Side-chain swaps in a minibinder against rat sulfhydryl oxidase 1

The target is the ERV/ALR sulfhydryl oxidase domain of rat sulfhydryl oxidase 1: SEPHFRGFPCSLWVLFHFLTVQAHRYSEAHPQEPADGQEVLQAMRSYVQSFFGCRDCANHFEQMAAASMHQVKSPSNAVLWLWTSHNRVNARLSGALSEDPQFPKVQW

The starting design is an 83-residue minibinder: LSNALINAFREAFERLAEKAKRTGSPEDKEIVKEAAEAFYMLLSLANKKQKKRIKKILKKMADKLEELGDERFKNLIKKFRNV

Structure prediction before any mutation:
């Protein structure tokens, strides 16, 4: 009962993975509407900046976005970018925690 | 603001709300709350035509949140119904 190692307790990862997958599925279903993957990630970035209370999550997400989000050129690349970013966060937090917390793994 | 983005956020809320209804878990309900708040943010990005559409969807979302019956949605339901 010591799950205070809050690696990524922010439910935003679940939401964000769902959003990138839904944007990709929408673009597959609507090939006549342009989709570049940047729009869904920029909306996430704006949400992170404006709204939620996990400051460590927000700062780290913003640092990753500033470094590499510009490389995303399609909705499928956005899915991959978010997965990679999530894995980098999990690896960093595992090295910073004395115990491995249990947290949900989201498969899409 | 594109139709793709509006639909992605709406679909995320609907799928996550359906899961929370099936499971009843507090963790799933918290995710639904965040999805609803994220959709609400789209008003700030929307043009006049899109705002009308988003407000209509927000009012339907309020109904869905009320069906989940959790106190954590109470302020959100009021906010969504008054857009």
């Amino acid at each position: 009962s010591e799950p205070h190692f809050r690696g990524f307790p922010c439910s935003l990862w679940v939401l964000f993975h769902f959003l990138t997958v839904q944007a990709h599925r929408y673009s597959e279903a609507h090939p006549q509407e342009p989709a570049d993957g940047q729009e869904v990630l920029q909306a996430m970035r704006s949400y992170v900046q404006s709204f939620f209370g996990c400051r460590d999550c927000a700062n780290h997400f913003e640092q990753m976005a500033a470094a590499s989000m510009h490389q995303v050129k399609s909705p499928s690349n956005a899915v991959l970018w978010l997965w990679t970013s999530h894995n980098r966060v999990n690896a960093r937090l595992s090295g910073a925690l004395s115990e491995d917390p249990q947290f949900p793994k989201v498969q899409w | 603001l594109s139709n793709a983005l509006i639909n992605a956020f709406r679909e995320a809320f609907e799928r996550l709300a359906e899961k929370a209804k099936r499971t009843g878990s507090p963790e799933d309900k918290e995710i639904v709350k965040e999805a609803a708040e994220a959709f609400y943010m789209l008003l700030s990005l929307a043009n006049k035509k899109q705002k009308k559409r988003i407000k209509k969807i927000l009012k339907k979302m309020a109904d869905k949140l009320e069906e989940l019956g959790d106190e954590r949605f109470k302020n959100l339901i009021k906010k969504f119904r008054n857009v």

The site is mostly helical. The target offers nonpolar side chains there, including Leu12, Leu15, Phe18, Leu19 and Met44, alongside the more polar Ser11, Gln22, Tyr26 and Tyr47. All structures and binding changes here are computed, not measured. Each trial makes one swap in the baseline, the best design so far.

Q: Would you expect L1N to loosen this binder's hold on the target?

A: No, the predicted hold is equally poor. The model cannot place the binder reliably with either leucine or asparagine in this loop position, and the start remains the baseline.

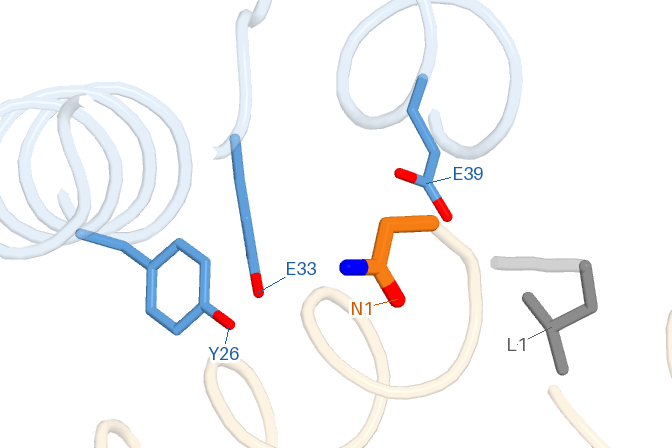
L1N, with the old binder laid onto the new pose, shows the old side chain in gray, the new in orange, and target Tyr26, Glu33 and Glu39 in blue. Throughout, dashed lines are the polar contacts of just the one model drawn; the text follows the consensus of the predictions, so the two can differ.

Q: Can you tell me whether the E34L variant binds less or more avidly than the baseline?

A: Far more avidly, by prediction. The binder now has a well-defined pose, with Leu34 on its second helix against target Ser11 and Leu12. Leucine probably suits this spot because it can be buried without the cost of stripping water from a charge. E34L is carried forward.

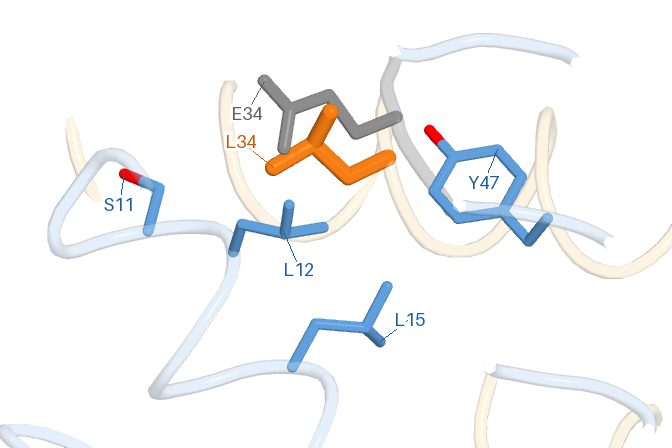
E34L is shown with target Ser11, Leu12, Leu15 and Tyr47.

Q: Is it correct to say that L16I outperforms the baseline?

A: No, it is predicted to underperform. Either side chain at this first-helix position rests on target Phe18, so the contacts do not explain the loss.

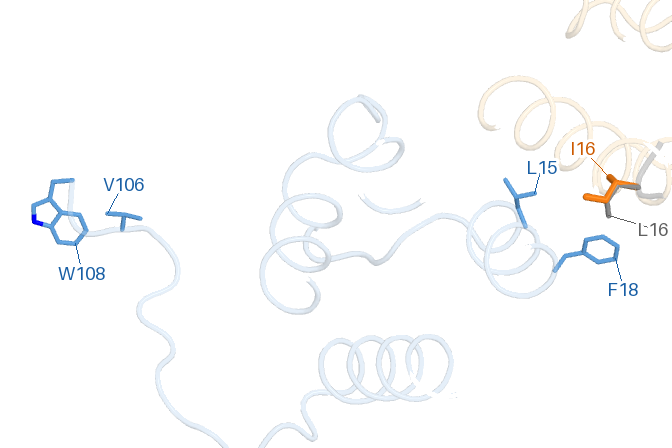
L16I is shown with target Leu15, Phe18, Val106 and Trp108.

Q: Now, L34I: good idea or bad idea for binding?

A: Bad idea; predicted binding drops sharply. Leucine lies against target Ser11 and Leu12, whereas isoleucine leaves the binder without a reliable placement. Both are hydrophobic, so shape seems to matter: isoleucine branches closer to the backbone.

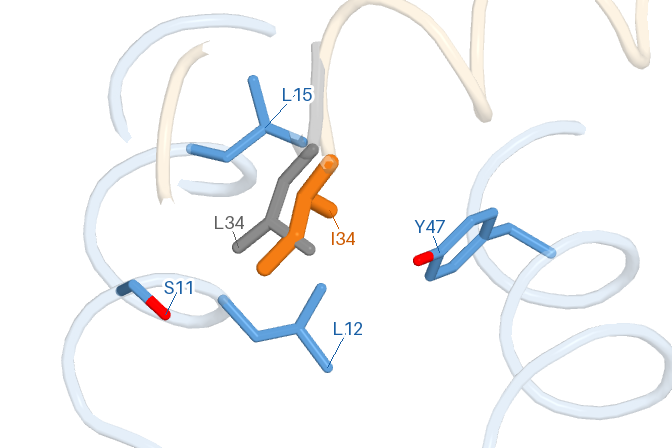
L34I is shown with target Ser11, Leu12, Leu15 and Tyr47.

Q: Would you expect N7I to loosen the hold?

A: Yes, the modelled hold loosens. Asn7, on the binder's first helix, leans on target Tyr26 and hydrogen-bonds to it. Isoleucine keeps the contact without the bond, and binder Glu11 loses its hydrogen bond to target Gln22. These losses may matter in this particular baseline, though neighbouring contacts shift too.

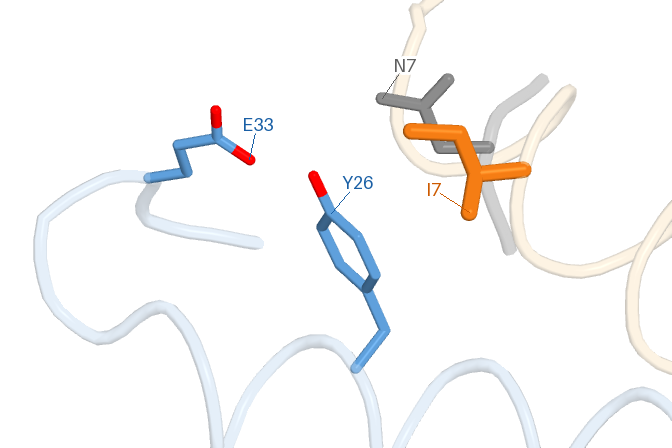
N7I is shown with target Tyr26 and Glu33.

Q: Does the A38M variant bind less or more avidly than the baseline?

A: Far more avidly, the model predicts. Alanine on the second helix only grazes target Leu15 and Tyr47, while methionine reaches target Phe16, Leu19, Ala43, Met44 and Tyr47. Its long, flexible side chain appears to fill a hydrophobic hollow. A38M joins the baseline.

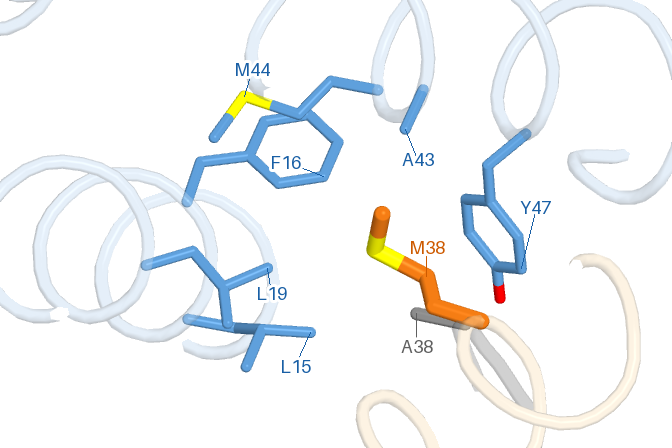
A38M is shown with target Phe16, Leu19, Met44 and Tyr47.

Q: Is it fair to say that I31L outperforms the baseline?

A: No, its computed binding is weaker. Both side chains meet target Ser11, Val14 and Leu15 from the second helix. However, binder Ala35 loses contact with target Leu15, and binder Glu37 with target Tyr47, suggesting that leucine seats the helix less snugly.

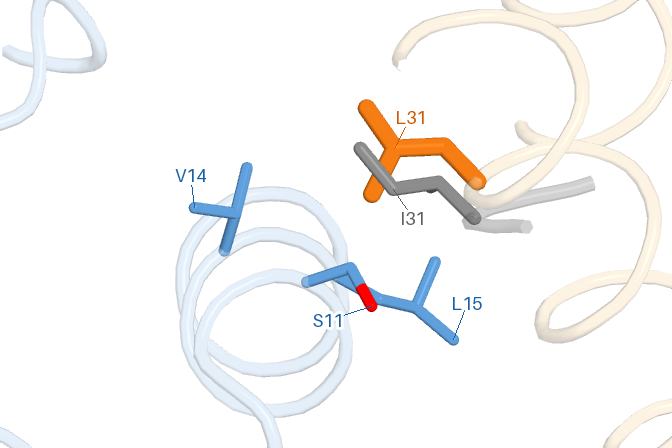
I31L is shown with target Ser11, Val14 and Leu15.

Q: How about A8T: good idea or bad?

A: Good idea; predicted affinity rises. Alanine on the first helix touches target Tyr26, whereas threonine settles against target Gln22 and Ala23, and binder Glu11 picks up contact with that tyrosine. A little more bulk probably improves the fit, despite some contacts lost elsewhere. A8T is kept.

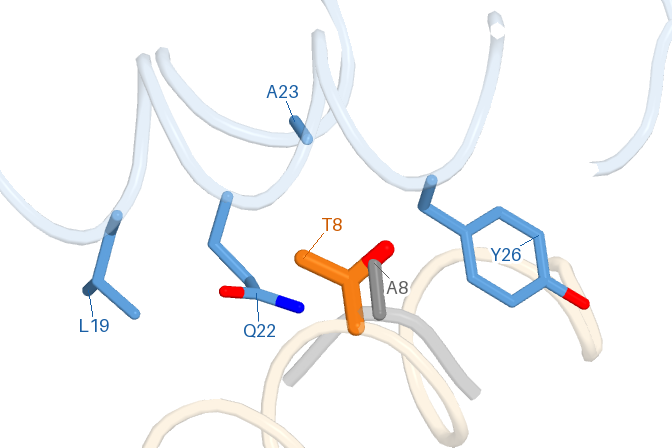
A8T is shown with target Leu19, Gln22, Ala23 and Tyr26.

Q: Would you expect N7Y to loosen the hold?

A: Yes, slightly, in the prediction. The new ring touches target Tyr26 without asparagine's hydrogen bond, and binder Glu11 loses its bond to target Gln22 and its contact with Tyr26. An aromatic ring seems to offer no advantage here.

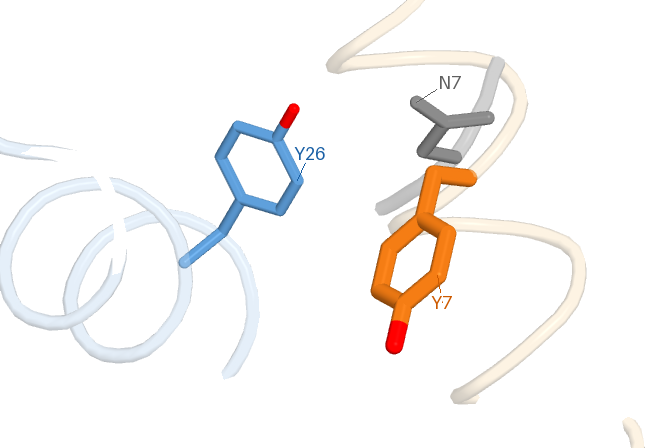
N7Y is shown with target Tyr26.

Q: Would you say the N7L variant binds less or more avidly than the baseline?

A: About equally, as modelled, so the baseline stands. Leucine also touches target Tyr26 without a hydrogen bond, suggesting that bond is dispensable here. New contacts from binder Arg15 and Leu16 to target Trp108 may offset the loss.

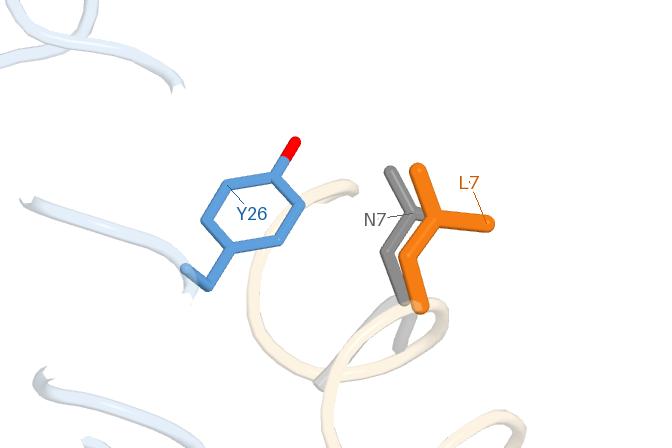
N7L is shown with target Tyr26.

Q: Is it correct to say that T8S outperforms the baseline?

A: No, it is expected to underperform. Serine touches target Tyr26 in place of Gln22 and Ala23. It keeps threonine's hydroxyl but lacks its methyl group, which points to packing as the likely source of threonine's advantage.

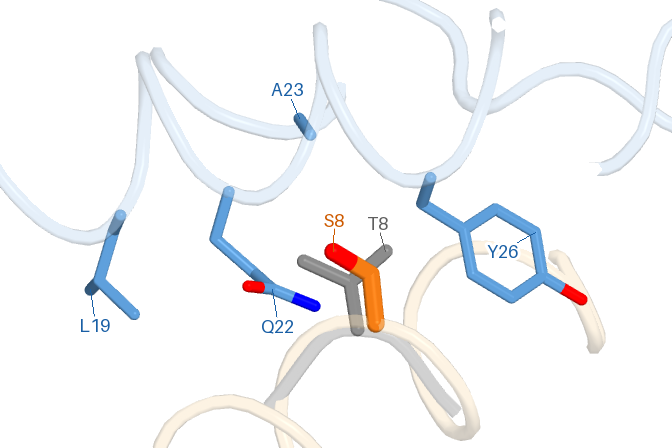
T8S is shown with target Leu19, Gln22, Ala23 and Tyr26.

Q: And R15E: good idea or bad?

A: Bad idea; computed binding drops. Arg15 on the binder's first helix sits near target Arg25, so reversing its charge might seem helpful. Glutamate even keeps the contact with target Phe18 and the hydrogen bond to target Gln22. The cost may lie elsewhere, since binder Glu11 loses its own bond to that glutamine and binder Phe9 leaves target Val40.

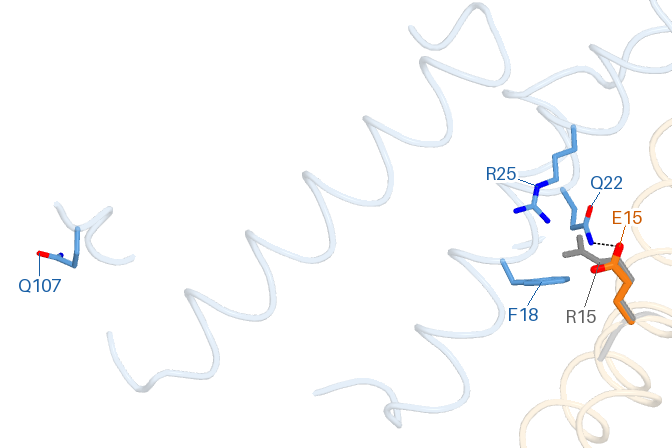
R15E is shown with target Phe18, Gln22, Arg25 and Gln107.

Q: With Met38 and Thr8 now in the binder, would you expect N7I to loosen the hold?

A: No, the predicted hold is about the same, and Asn7 stays. Isoleucine again touches target Tyr26 without the hydrogen bond. The same swap hurt earlier, so its effect apparently depends on the rest of the interface.

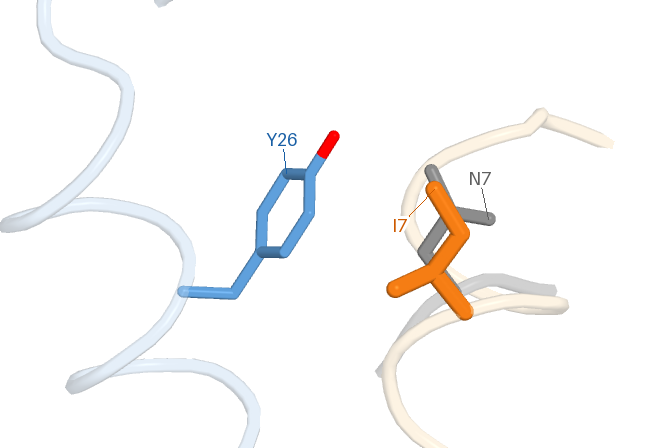
N7I is shown with target Tyr26.

Q: Does the L16W variant bind less or more avidly than the baseline?

A: Less avidly, by prediction. Leucine meets only target Phe18, while tryptophan also reaches target Val14, Val106 and Trp108. Yet binder Phe9, Glu11 and Ala12 lose contact with target Val40, Tyr26 and Gln22, respectively. The large ring may nudge the first helix out of its seat.

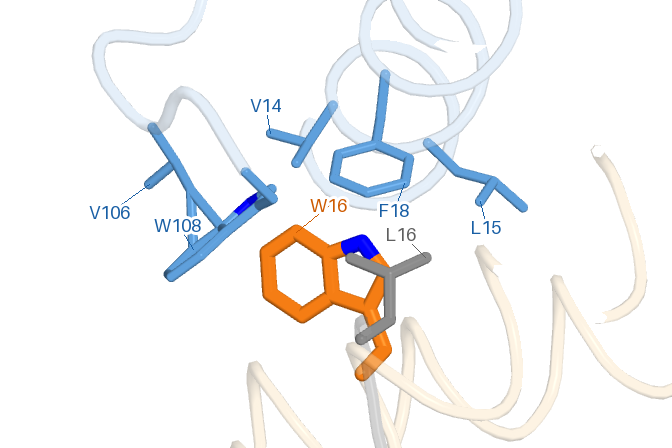
L16W is shown with target Val14, Phe18, Val106 and Trp108.

Q: Can we say that M38I outperforms the baseline?

A: No, it underperforms in the model. Isoleucine retains target Leu19, Met44 and Tyr47 but misses Leu15 and Phe16, which methionine reaches in this baseline. It is probably too short to fill the hollow.

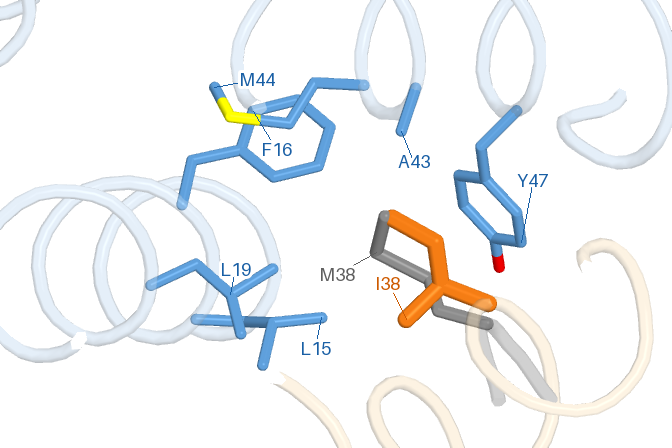
M38I is shown with target Leu15, Phe16, Leu19, Met44 and Tyr47.

Q: What about E30Q: good idea or bad?

A: Bad idea; predicted binding falls. Both side chains merely brush target Ser11 from the second helix. Binder Phe9 loses contact with target Val40, but the contacts offer no clear cause.

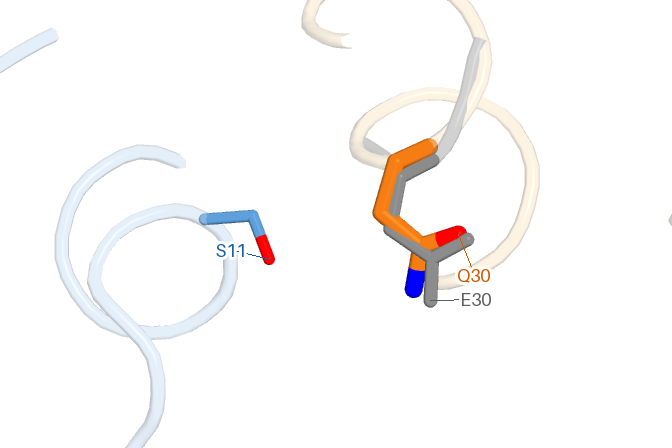
E30Q is shown with target Ser11.

The best design overall is A8T+E34L+A38M, with a confidently modelled interface and far better predicted binding than the start: LSNALINTFREAFERLAEKAKRTGSPEDKEIVKLAAEMFYMLLSLANKKQKKRIKKILKKMADKLEELGDERFKNLIKKFRNV

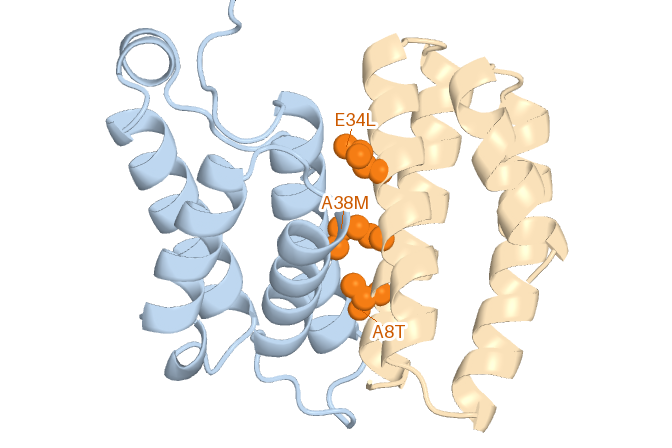
The final complex shows the target in pale blue and the binder in pale orange, with the side chains of A8T+E34L+A38M as orange spheres.

What does this target want from a binder? The predictions chiefly favor well-fitted nonpolar side chains on the binder's second helix: leucine at 34 against target Ser11 and Leu12, and methionine at 38 reaching among target Leu15, Phe16, Leu19, Met44 and Tyr47. Isoleucine does worse at both positions, yet beats leucine at 31.

On the first helix, they favor threonine at 8 against target Gln22 and Ala23, with arginine at 15 and leucine at 16 beside target Phe18. Position 7 accepts asparagine, leucine or isoleucine once the three retained swaps are present, with tyrosine slightly behind.

The predictions argue against glutamate at binder positions 34 and 15, serine at 8, glutamine at 30, and isoleucine or tryptophan at 16. On this surface, the shape of a side chain appears to count for more than hydrophobicity or added contact alone.